# Tuning a minibinder against ribosomal RNA large subunit methyltransferase H

The target was ribosomal RNA large subunit methyltransferase H from the Patescibacteria group.

Target sequence: MNITIISVGKFKESYWREAAAEYEKRLGPYIKLTIHELIEESFGKDDPAEITKAKEAEKILKHIPDRSFVIALDEHGTEFSSVGFSEFLDKKTADGTHVVFVIGGPRGLHAAILERADATISFSQLTFPHQMMRVFLLEQLYRAITIMHGKSYHY

Starting binder sequence: HDEDELSADERAELAALRRLSRRIRRRRRSGSRSREAEEDRAEFSRRFERIFDDGSPRGALAALKIQLELLNPADGAARIYAILRRAFEREHQ

Backbone model:
């Protein structure tokens, strides 16, 4: 199972990076996980949000592998239960399709990314710190993998 | 308690954040997208950012716990928090 995460922004604190590394270790036996950490576009006070988002979108698109199933994380996307997400992911990866998750910067995702995406999902209507969104996605992947392999999910 | 190591001001800010978290949960059960629901979420974000960005490292972790519990009161929030807390303790020894 090949999964790529494309995320705009860097972890500000080392404990976010260490938490992400813990999930990467737990996922390693089950998936080939690639994470592309893209630099946030710097913008002036007066710059339109759309210019920043468009520049970020250009970088994101360059990192999307050919023949990928692209999932955008967006607050208006489809919400899933843990079982529902596991089933969705299992179906999308059953034929070896590469799944790509895209997490935008502070201003969100440009329409070009939403148009490219094959699906749009949401974990909450609340705004996440970007560091937390990446770690929360990794937790959801771990839950999905343990469900697929019939393991008891421990608290 | 993580809060036992916090200033009185930080404890008050966290208490306000918890009250807002409970109100947001109540509104979710109704399914409402009212102006009040949107205002509560915006206020939660403003208060969270202030504590997370400007508060002590221990205060930031307490705020993260409240947010994680608001997002997923079941198992995932506890695992994420436990991992983050362990990494934090290593950094601040």
């Amino acid at each position: 199972m090949n999964i790529t995460i494309i995320s705009v922004g860097k972890f500000k604190e080392s404990y976010w990076r260490e938490a992400a590394a813990e999930y990467e270790k737990r996922l390693g036996p089950y998936i080939k996980l690639t994470i592309h950490e893209l630099i946030e576009e710097s913008f002036g006070k007066d710059d339109p949000a759309e210019i920043t988002k468009a520049k970020e979108a250009e970088k994101i698109l360059k990192h999307i592998p050919d023949r990928s199933f692209v999932i955008a994380l967006d607050e208006h996307g489809t919400e899933f239960s843990s079982v529902g997400f596991s089933e969705f992911l299992d179906k999308k990866t059953a034929d070896g399709t590469h799944v790509v998750f895209v997490i935008g910067g502070p201003r969100g995702l440009h329409a070009a990314i939403l148009e490219r995406a094959d699906a749009t999902i949401s974990f909450s209507q609340l705004t996440f710190p970007h560091q937390m969104m990446r770690v929360f996605l990794l937790e959801q992947l771990y839950r999905a993998i343990t469900i697929m392999h019939g393991k008891s999910y421990h608290y | 308690h993580d809060e036992d190591e916090l200033s009185a001001d930080e404890r008050a800010e966290l208490a306000a954040l918890r009250r807002l978290s409970r109100r947001i949960r109540r509104r979710r059960r109704s399914g409402s997208r009212s102006r009040e629901a949107e205002e509560d979420r915006a206020e939660f974000s403003r208060r969270f950012e202030r504590i997370f960005d400007d508060g002590s490292p221990r205060g930031a972790l307490a705020a993260l716990k409240i947010q994680l519990e608001l997002l997923n009161p079941a198992d995932g929030a506890a695992r994420i928090y436990a991992i983050l807390r362990r990494a934090f303790e290593r950094e601040h020894q």

Every verdict on binding here was computed from predicted structures, and nothing was measured.

## R to M at position 41, F to A at position 88

The first mutant carried both swaps and came out behind the starting design in the prediction. On the binder's helix 2, M41 kept arginine's contact with target L126 and added Q125. On helix 4, A88 still touched target Y15, but with a methyl group in place of a ring. Thinner packing there may have been the cost, though neither swap was tested alone. The starting design remained the parent.

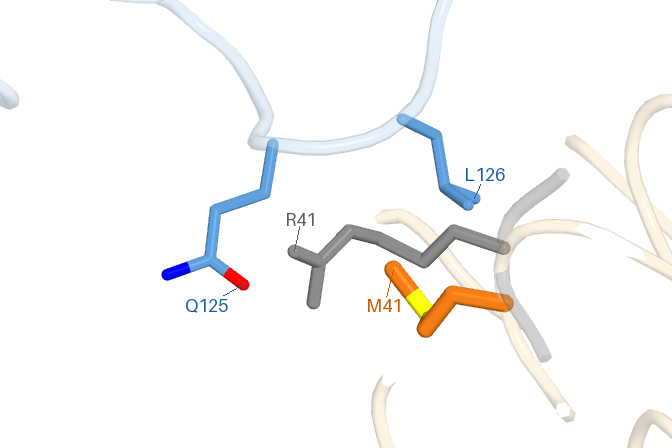
R to M at binder position 41 beside target Q125 and L126, with the old side chain gray, the new one orange and target residues blue. Each close-up shows one of several predicted models, with close polar atoms joined by dashes; a bond that most other predictions lack is treated as absent in the text.

## G to K at position 76

Predicted affinity fell sharply with this lysine. The parent's G76, in helix 4, only grazed target E139, R143 and Y153, and the mutant could not be placed reliably on the target. That left no new contacts to interpret, but a long side chain probably lacked room where glycine had let the helix sit close.

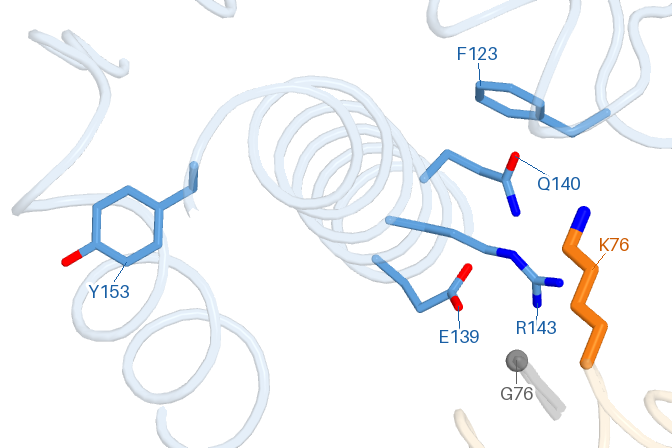
G to K at binder position 76, with target F123, E139, Q140, R143 and Y153.

## E to Q at position 91

This mutant scored level with the parent and was not kept. Binder E91, near the end of helix 4, had hydrogen bonded to target S14 while sitting near the similarly negative E13. Glutamine bonded to both, and binder D75 gained a hydrogen bond to target S82. Relieving the apparent repulsion was evidently not enough to help.

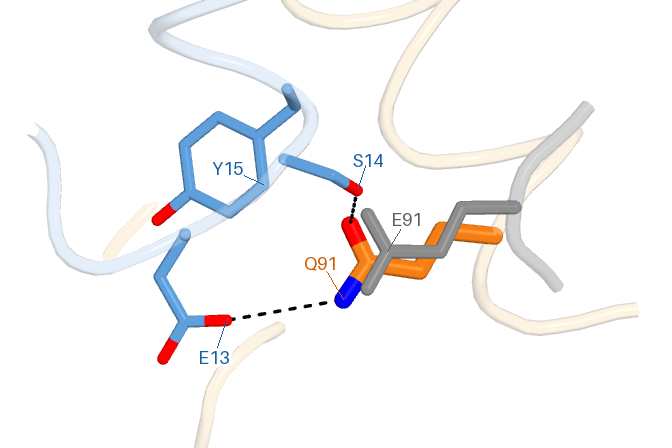
E to Q at binder position 91, with target E13, S14 and Y15.

## A to R at position 87

With arginine here, the binder was predicted to bind more weakly. Like alanine, R87 lay against target Y15 and E18, and it added salt bridges to E18 and E22. Binder I80 also reached target Y23. These gains did not explain the loss, although exposed salt bridges often fail to repay the cost of ordering and desolvating a long side chain.

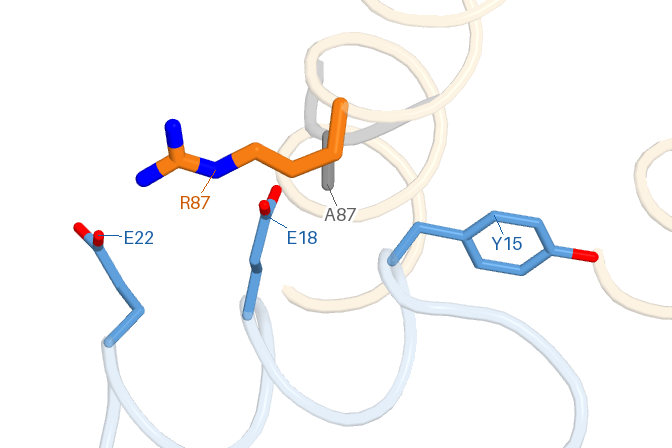
A to R at binder position 87, with target Y15, E18 and E22.

## R to G at position 41, L to V at position 71

The pair scored below the parent. G41 lost arginine's hold on target L126. In helix 3, binder L71 had touched target L126, F128 and M132, whereas valine touched F128 and F136, and binder Q67 also picked up F128. Both swaps withdrew packing from L126, a plausible reason for the drop, but their shares could not be separated.

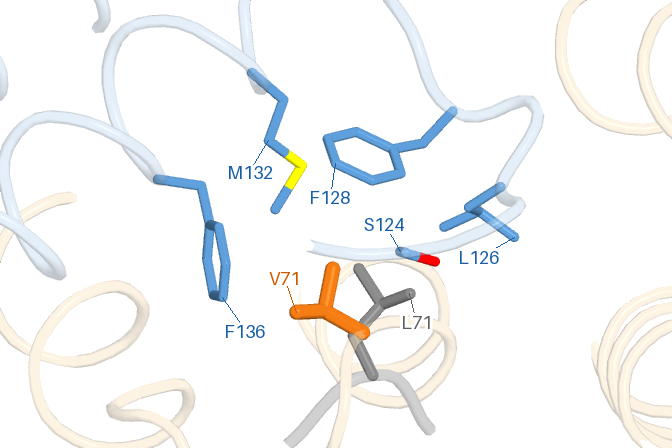
L to V at binder position 71, with target S124, L126, F128, M132 and F136.

## E to A at position 91

Alanine came out ahead in the prediction, and this mutant became the parent. A91 removed the negative charge near target E13 and only brushed S14, giving up the hydrogen bond. Elsewhere, binder Q67 gained target F128 and binder L84 lost target Y15. Since glutamine had also removed the charge without benefit, alanine's small size or preference for helices may have mattered.

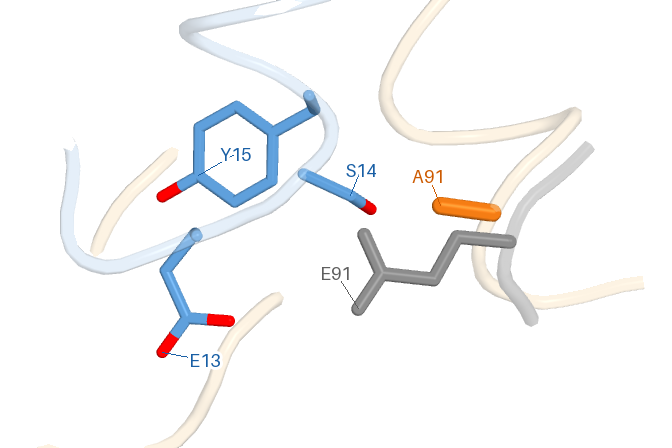
E to A at binder position 91, with target E13, S14 and Y15.

## L to M at position 64, G to F at position 76

By the model, this mutant was far less likely to bind. M64, in helix 3, kept target W16 and added Y15. F76 pressed against target F136, Q140 and R143, but backbone hydrogen bonds from binder A74 to target R143 and binder D75 to target Q140 disappeared. The ring may have wedged the start of helix 4 away. That would fit the lysine result, though M64 could not be cleared of blame.

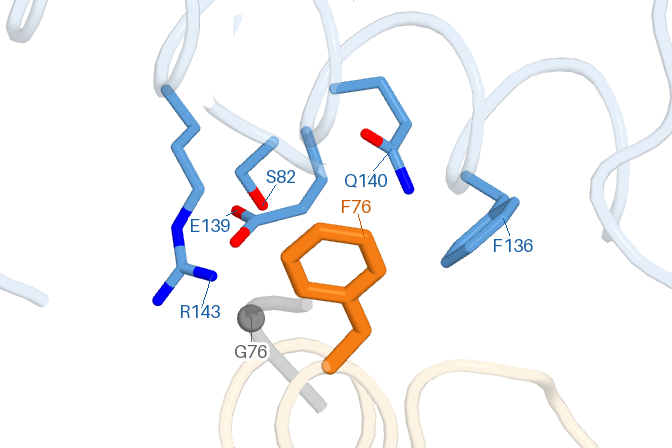
G to F at binder position 76, with target S82, F136, E139, Q140 and R143.

## R to Y at position 41, I to L at position 80

Predicted affinity barely moved, so the parent stayed. Tyrosine covered target Q125 and L126 as arginine had, while L80 in helix 4 kept target F136 and E139 and added Y23. Binder F44 and L71 gained target L126, but the backbone bonds from binder A74 and D75 went, as did the packing of binder R79 against target E139. Gains and losses may have cancelled.

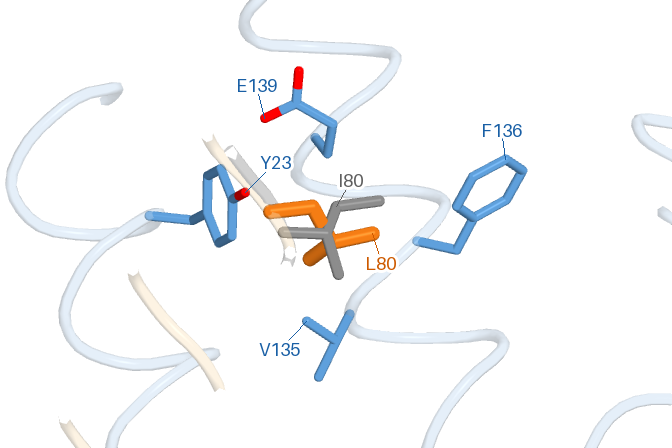
I to L at binder position 80, with target Y23, V135, F136 and E139.

## R to K at position 41

Lysine scored about the same as the parent's arginine and was not adopted. It still leaned on target L126 and exchanged packing against Q125 for a hydrogen bond. Both side chains have a long hydrocarbon stem, which was probably what L126 needed.

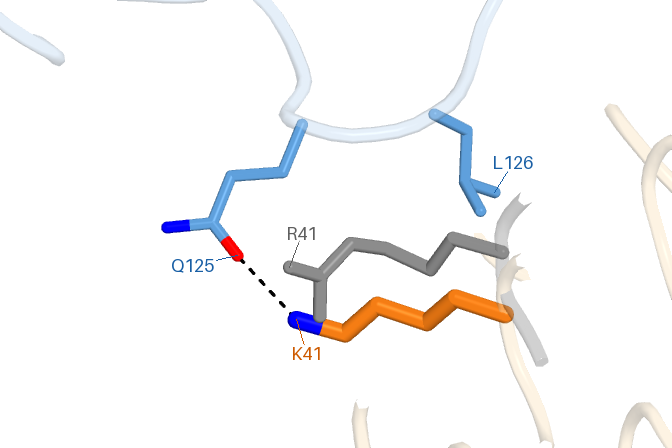
R to K at binder position 41, with target Q125 and L126.

## F to W at position 52, N to F at position 72

This mutant was predicted to bind more tightly, and both swaps were carried forward. In helix 2, F52 had reached only target W16, while tryptophan spanned Y15, W16 and M132. Binder loop residue N72 had made no lasting contact, but phenylalanine settled against target F136, E139 and Q140.

Around them, binder S45 gained a hydrogen bond to target T127, binder F48 reached target M132, and binder L68 moved from M132 to F136. The backbone bonds from binder A74 and D75 were lost. Burying more hydrophobic surface likely outweighed that loss, with either ring or both responsible.

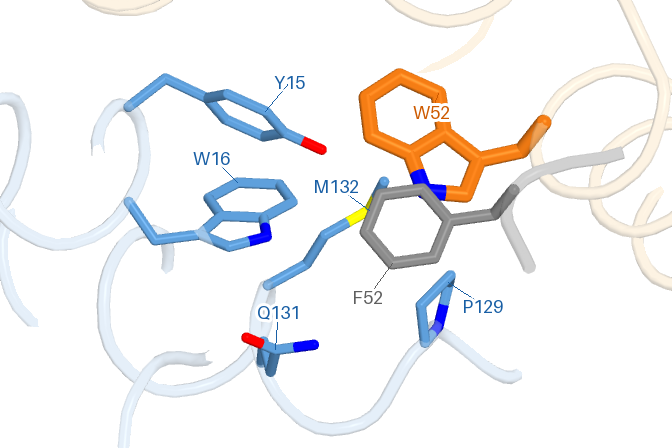
F to W at binder position 52, with target Y15, W16, P129, Q131 and M132.

## G to S at position 76, I to L at position 80

Predicted affinity rose, making this mutant the parent. Where glycine had hardly met the target, S76 nestled against target E139 and hydrogen bonded to it. L80 kept target Y23 and F136 and traded V135 for E139. Binder F48 lost target P129, and binder F72 lost E139.

Unlike lysine or phenylalanine, serine was presumably small enough to fit while offering the carboxylate a hydroxyl partner. Leucine had earlier appeared in a neutral pair, which hinted at a role for serine, but the background differed and neither swap was isolated.

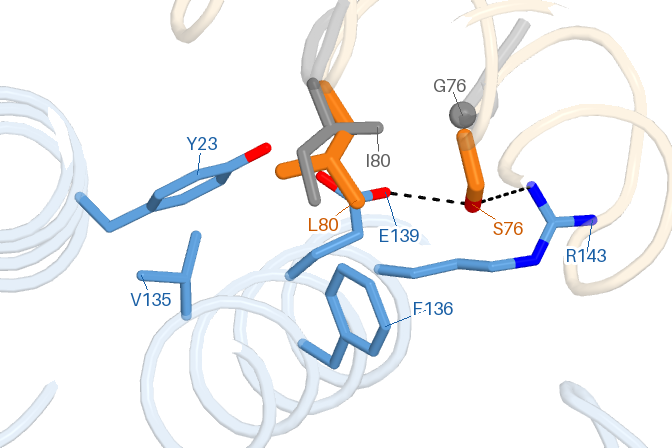
I to L at binder position 80 and G to S at position 76, with target Y23, V135, F136, E139 and R143.

## I to L at position 51

The prediction was essentially unchanged, and the swap was dropped. Neither residue at this helix 2 position made a persistent contact with the target, so exchanging such similar side chains had little to alter.

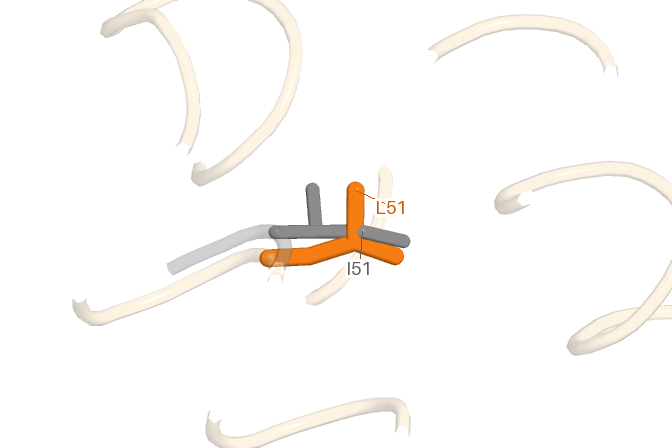
I to L at binder position 51, with no target residue near enough to draw.

## Q to L at position 67, L to I at position 71, P to D at position 73

The triple mutant scored above the parent and replaced it. Binder Q67 had only skimmed target F128, M132 and F136, whereas leucine packed against M132. Position 71 shifted from target L126 and F136 to F123, S124 and F128. In the binder's loop, P73 had rested on target R143, and aspartate formed a salt bridge with it plus a hydrogen bond to target S82.

Binder F48 regained target P129, binder S45 traded a hydrogen bond to target T127 for packing, and binder D75 came near the like charge of target E139. Better matching of both hydrophobic and charged surfaces plausibly drove the gain, but no single swap could claim it.

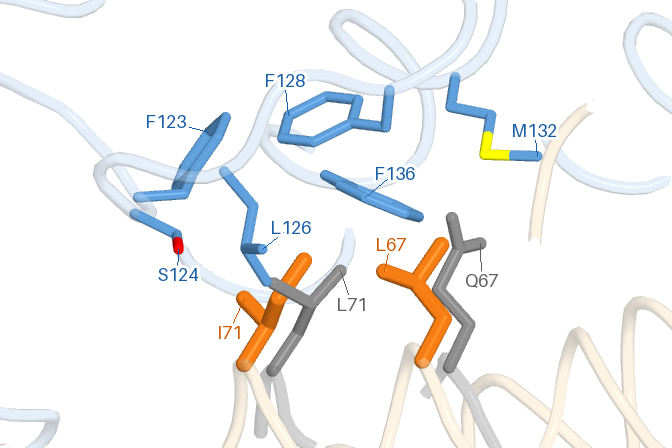
L to I at binder position 71 and Q to L at position 67, with target F123, S124, L126, F128, M132 and F136.

## R to D at position 33, E to Q at position 49

This mutant came out even with the parent in the prediction and was set aside. Loop position 33 went from no stable contact to a glancing one with target Q125. In helix 2, E49 had hovered by target T127, F128 and P129, and glutamine packed against P129. These contacts were apparently too peripheral to matter.

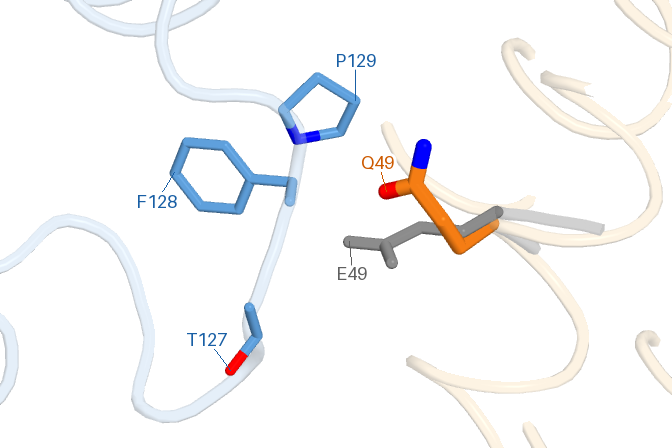
E to Q at binder position 49, with target T127, F128 and P129.

## R to F at position 27, R to K at position 41, I to L at position 51

Together these swaps left predicted affinity about where it was, and none was kept. Binder positions 27, in helix 1, and 51 stayed out of the interface. K41 again hydrogen bonded to target Q125 and lay against L126, while binder I71 lost target F123 at no evident cost.

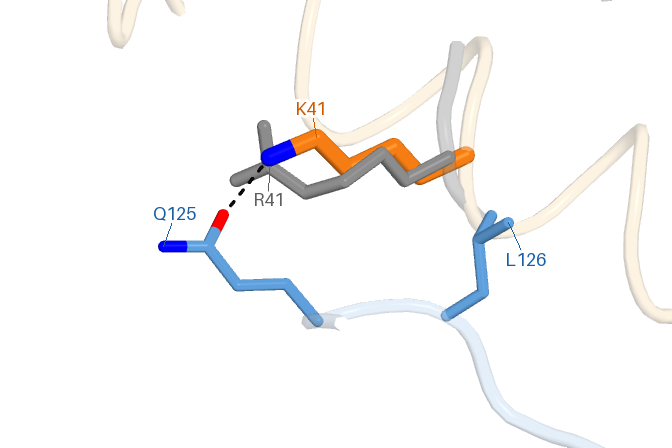
R to K at binder position 41, shown against target Q125 and L126.

## F to I at position 88

By the model, this mutant was about as likely to bind as the parent, which was retained. I88 touched target Y15 as phenylalanine had, although binder H92 lost its contact with that ring. An aromatic side chain therefore seemed unnecessary here when another sizeable hydrophobic one took its place.

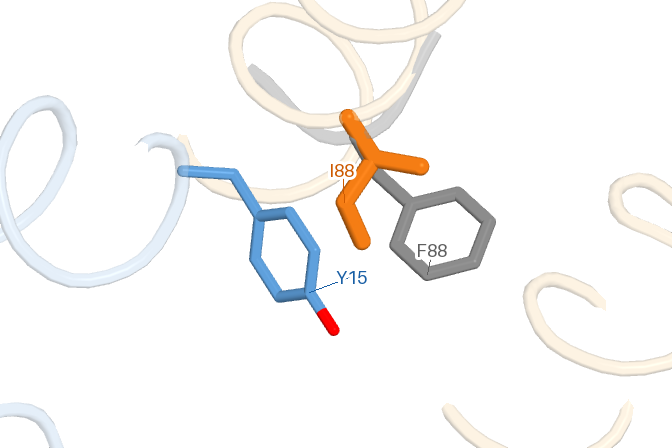
F to I at binder position 88, with target Y15.

## E to Q at position 49, F to I at position 88

The combination scored on a par with the parent and was not taken up. Q49 only grazed target F128 and P129, much as glutamate had. I88 held on to target Y15, and binder H92 again let go of it. Pairing these tolerated swaps revealed no hidden benefit.

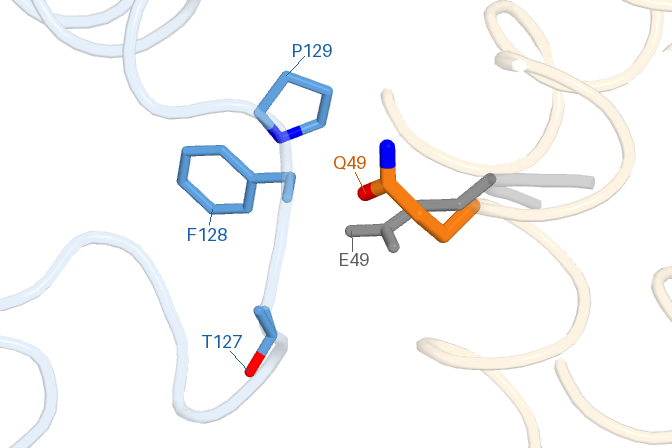
E to Q at binder position 49, beside target T127, F128 and P129.

## R to K at position 41, I to L at position 51, F to I at position 88

Predicted binding held steady, and the parent stood. K41 kept target L126 but not Q125, L51 remained off the target, and I88 preserved the contact with target Y15 while binder H92 lost it. The swaps were probably too conservative to disturb the main packing.

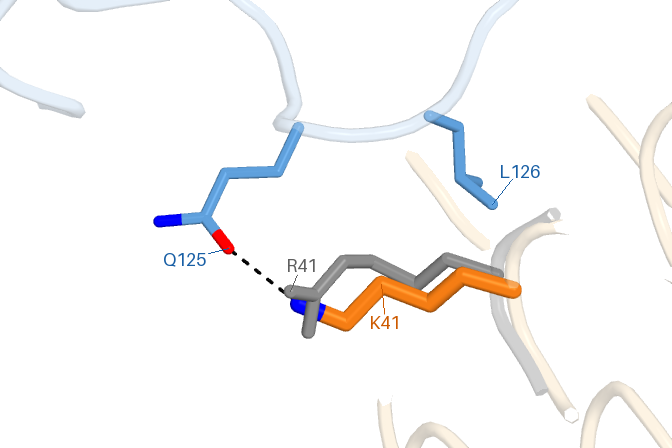
R to K at binder position 41, next to target Q125 and L126.

## The best design and what the target wants

The best design was predicted to bind far more tightly than the start. It carried F to W at position 52, Q to L at 67, L to I at 71, N to F at 72, P to D at 73, G to S at 76, I to L at 80 and E to A at 91.

Final binder sequence: HDEDELSADERAELAALRRLSRRIRRRRRSGSRSREAEEDRAEFSRRFERIWDDGSPRGALAALKILLELIFDADSAARLYAILRRAFERAHQ

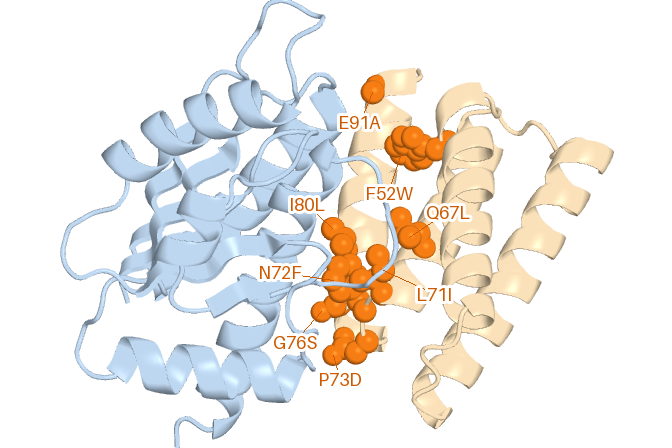
The whole final complex, with the target pale blue, the binder pale orange and side chains that differ from the start as orange spheres.

The predictions favored broad hydrophobic coverage. That meant large aromatics at binder position 52, over target Y15, W16 and M132, and at 72, over target F123, F136 and Q140. Aliphatic residues at binder 67, 68, 71 and 80 covered target M132, F136, F128 and Y23. Binder F44, F48, L70, I83 and L84 supplied further packing but were never varied. Most gains came in groups, so the support is for these combinations.

At the polar edge, the favored design paired binder D73 with target S82 and R143, and a small serine at binder 76 with target E139. Alanine was preferred at binder 87 and 91. Binder position 41 tolerated R, K or Y against target L126, and 88 tolerated F or I against target Y15.

The predictions argued most strongly against bulk at binder position 76. They also disfavored arginine at 87, despite its salt bridges, and the paired swaps that trimmed side chains facing target L126 or Y15.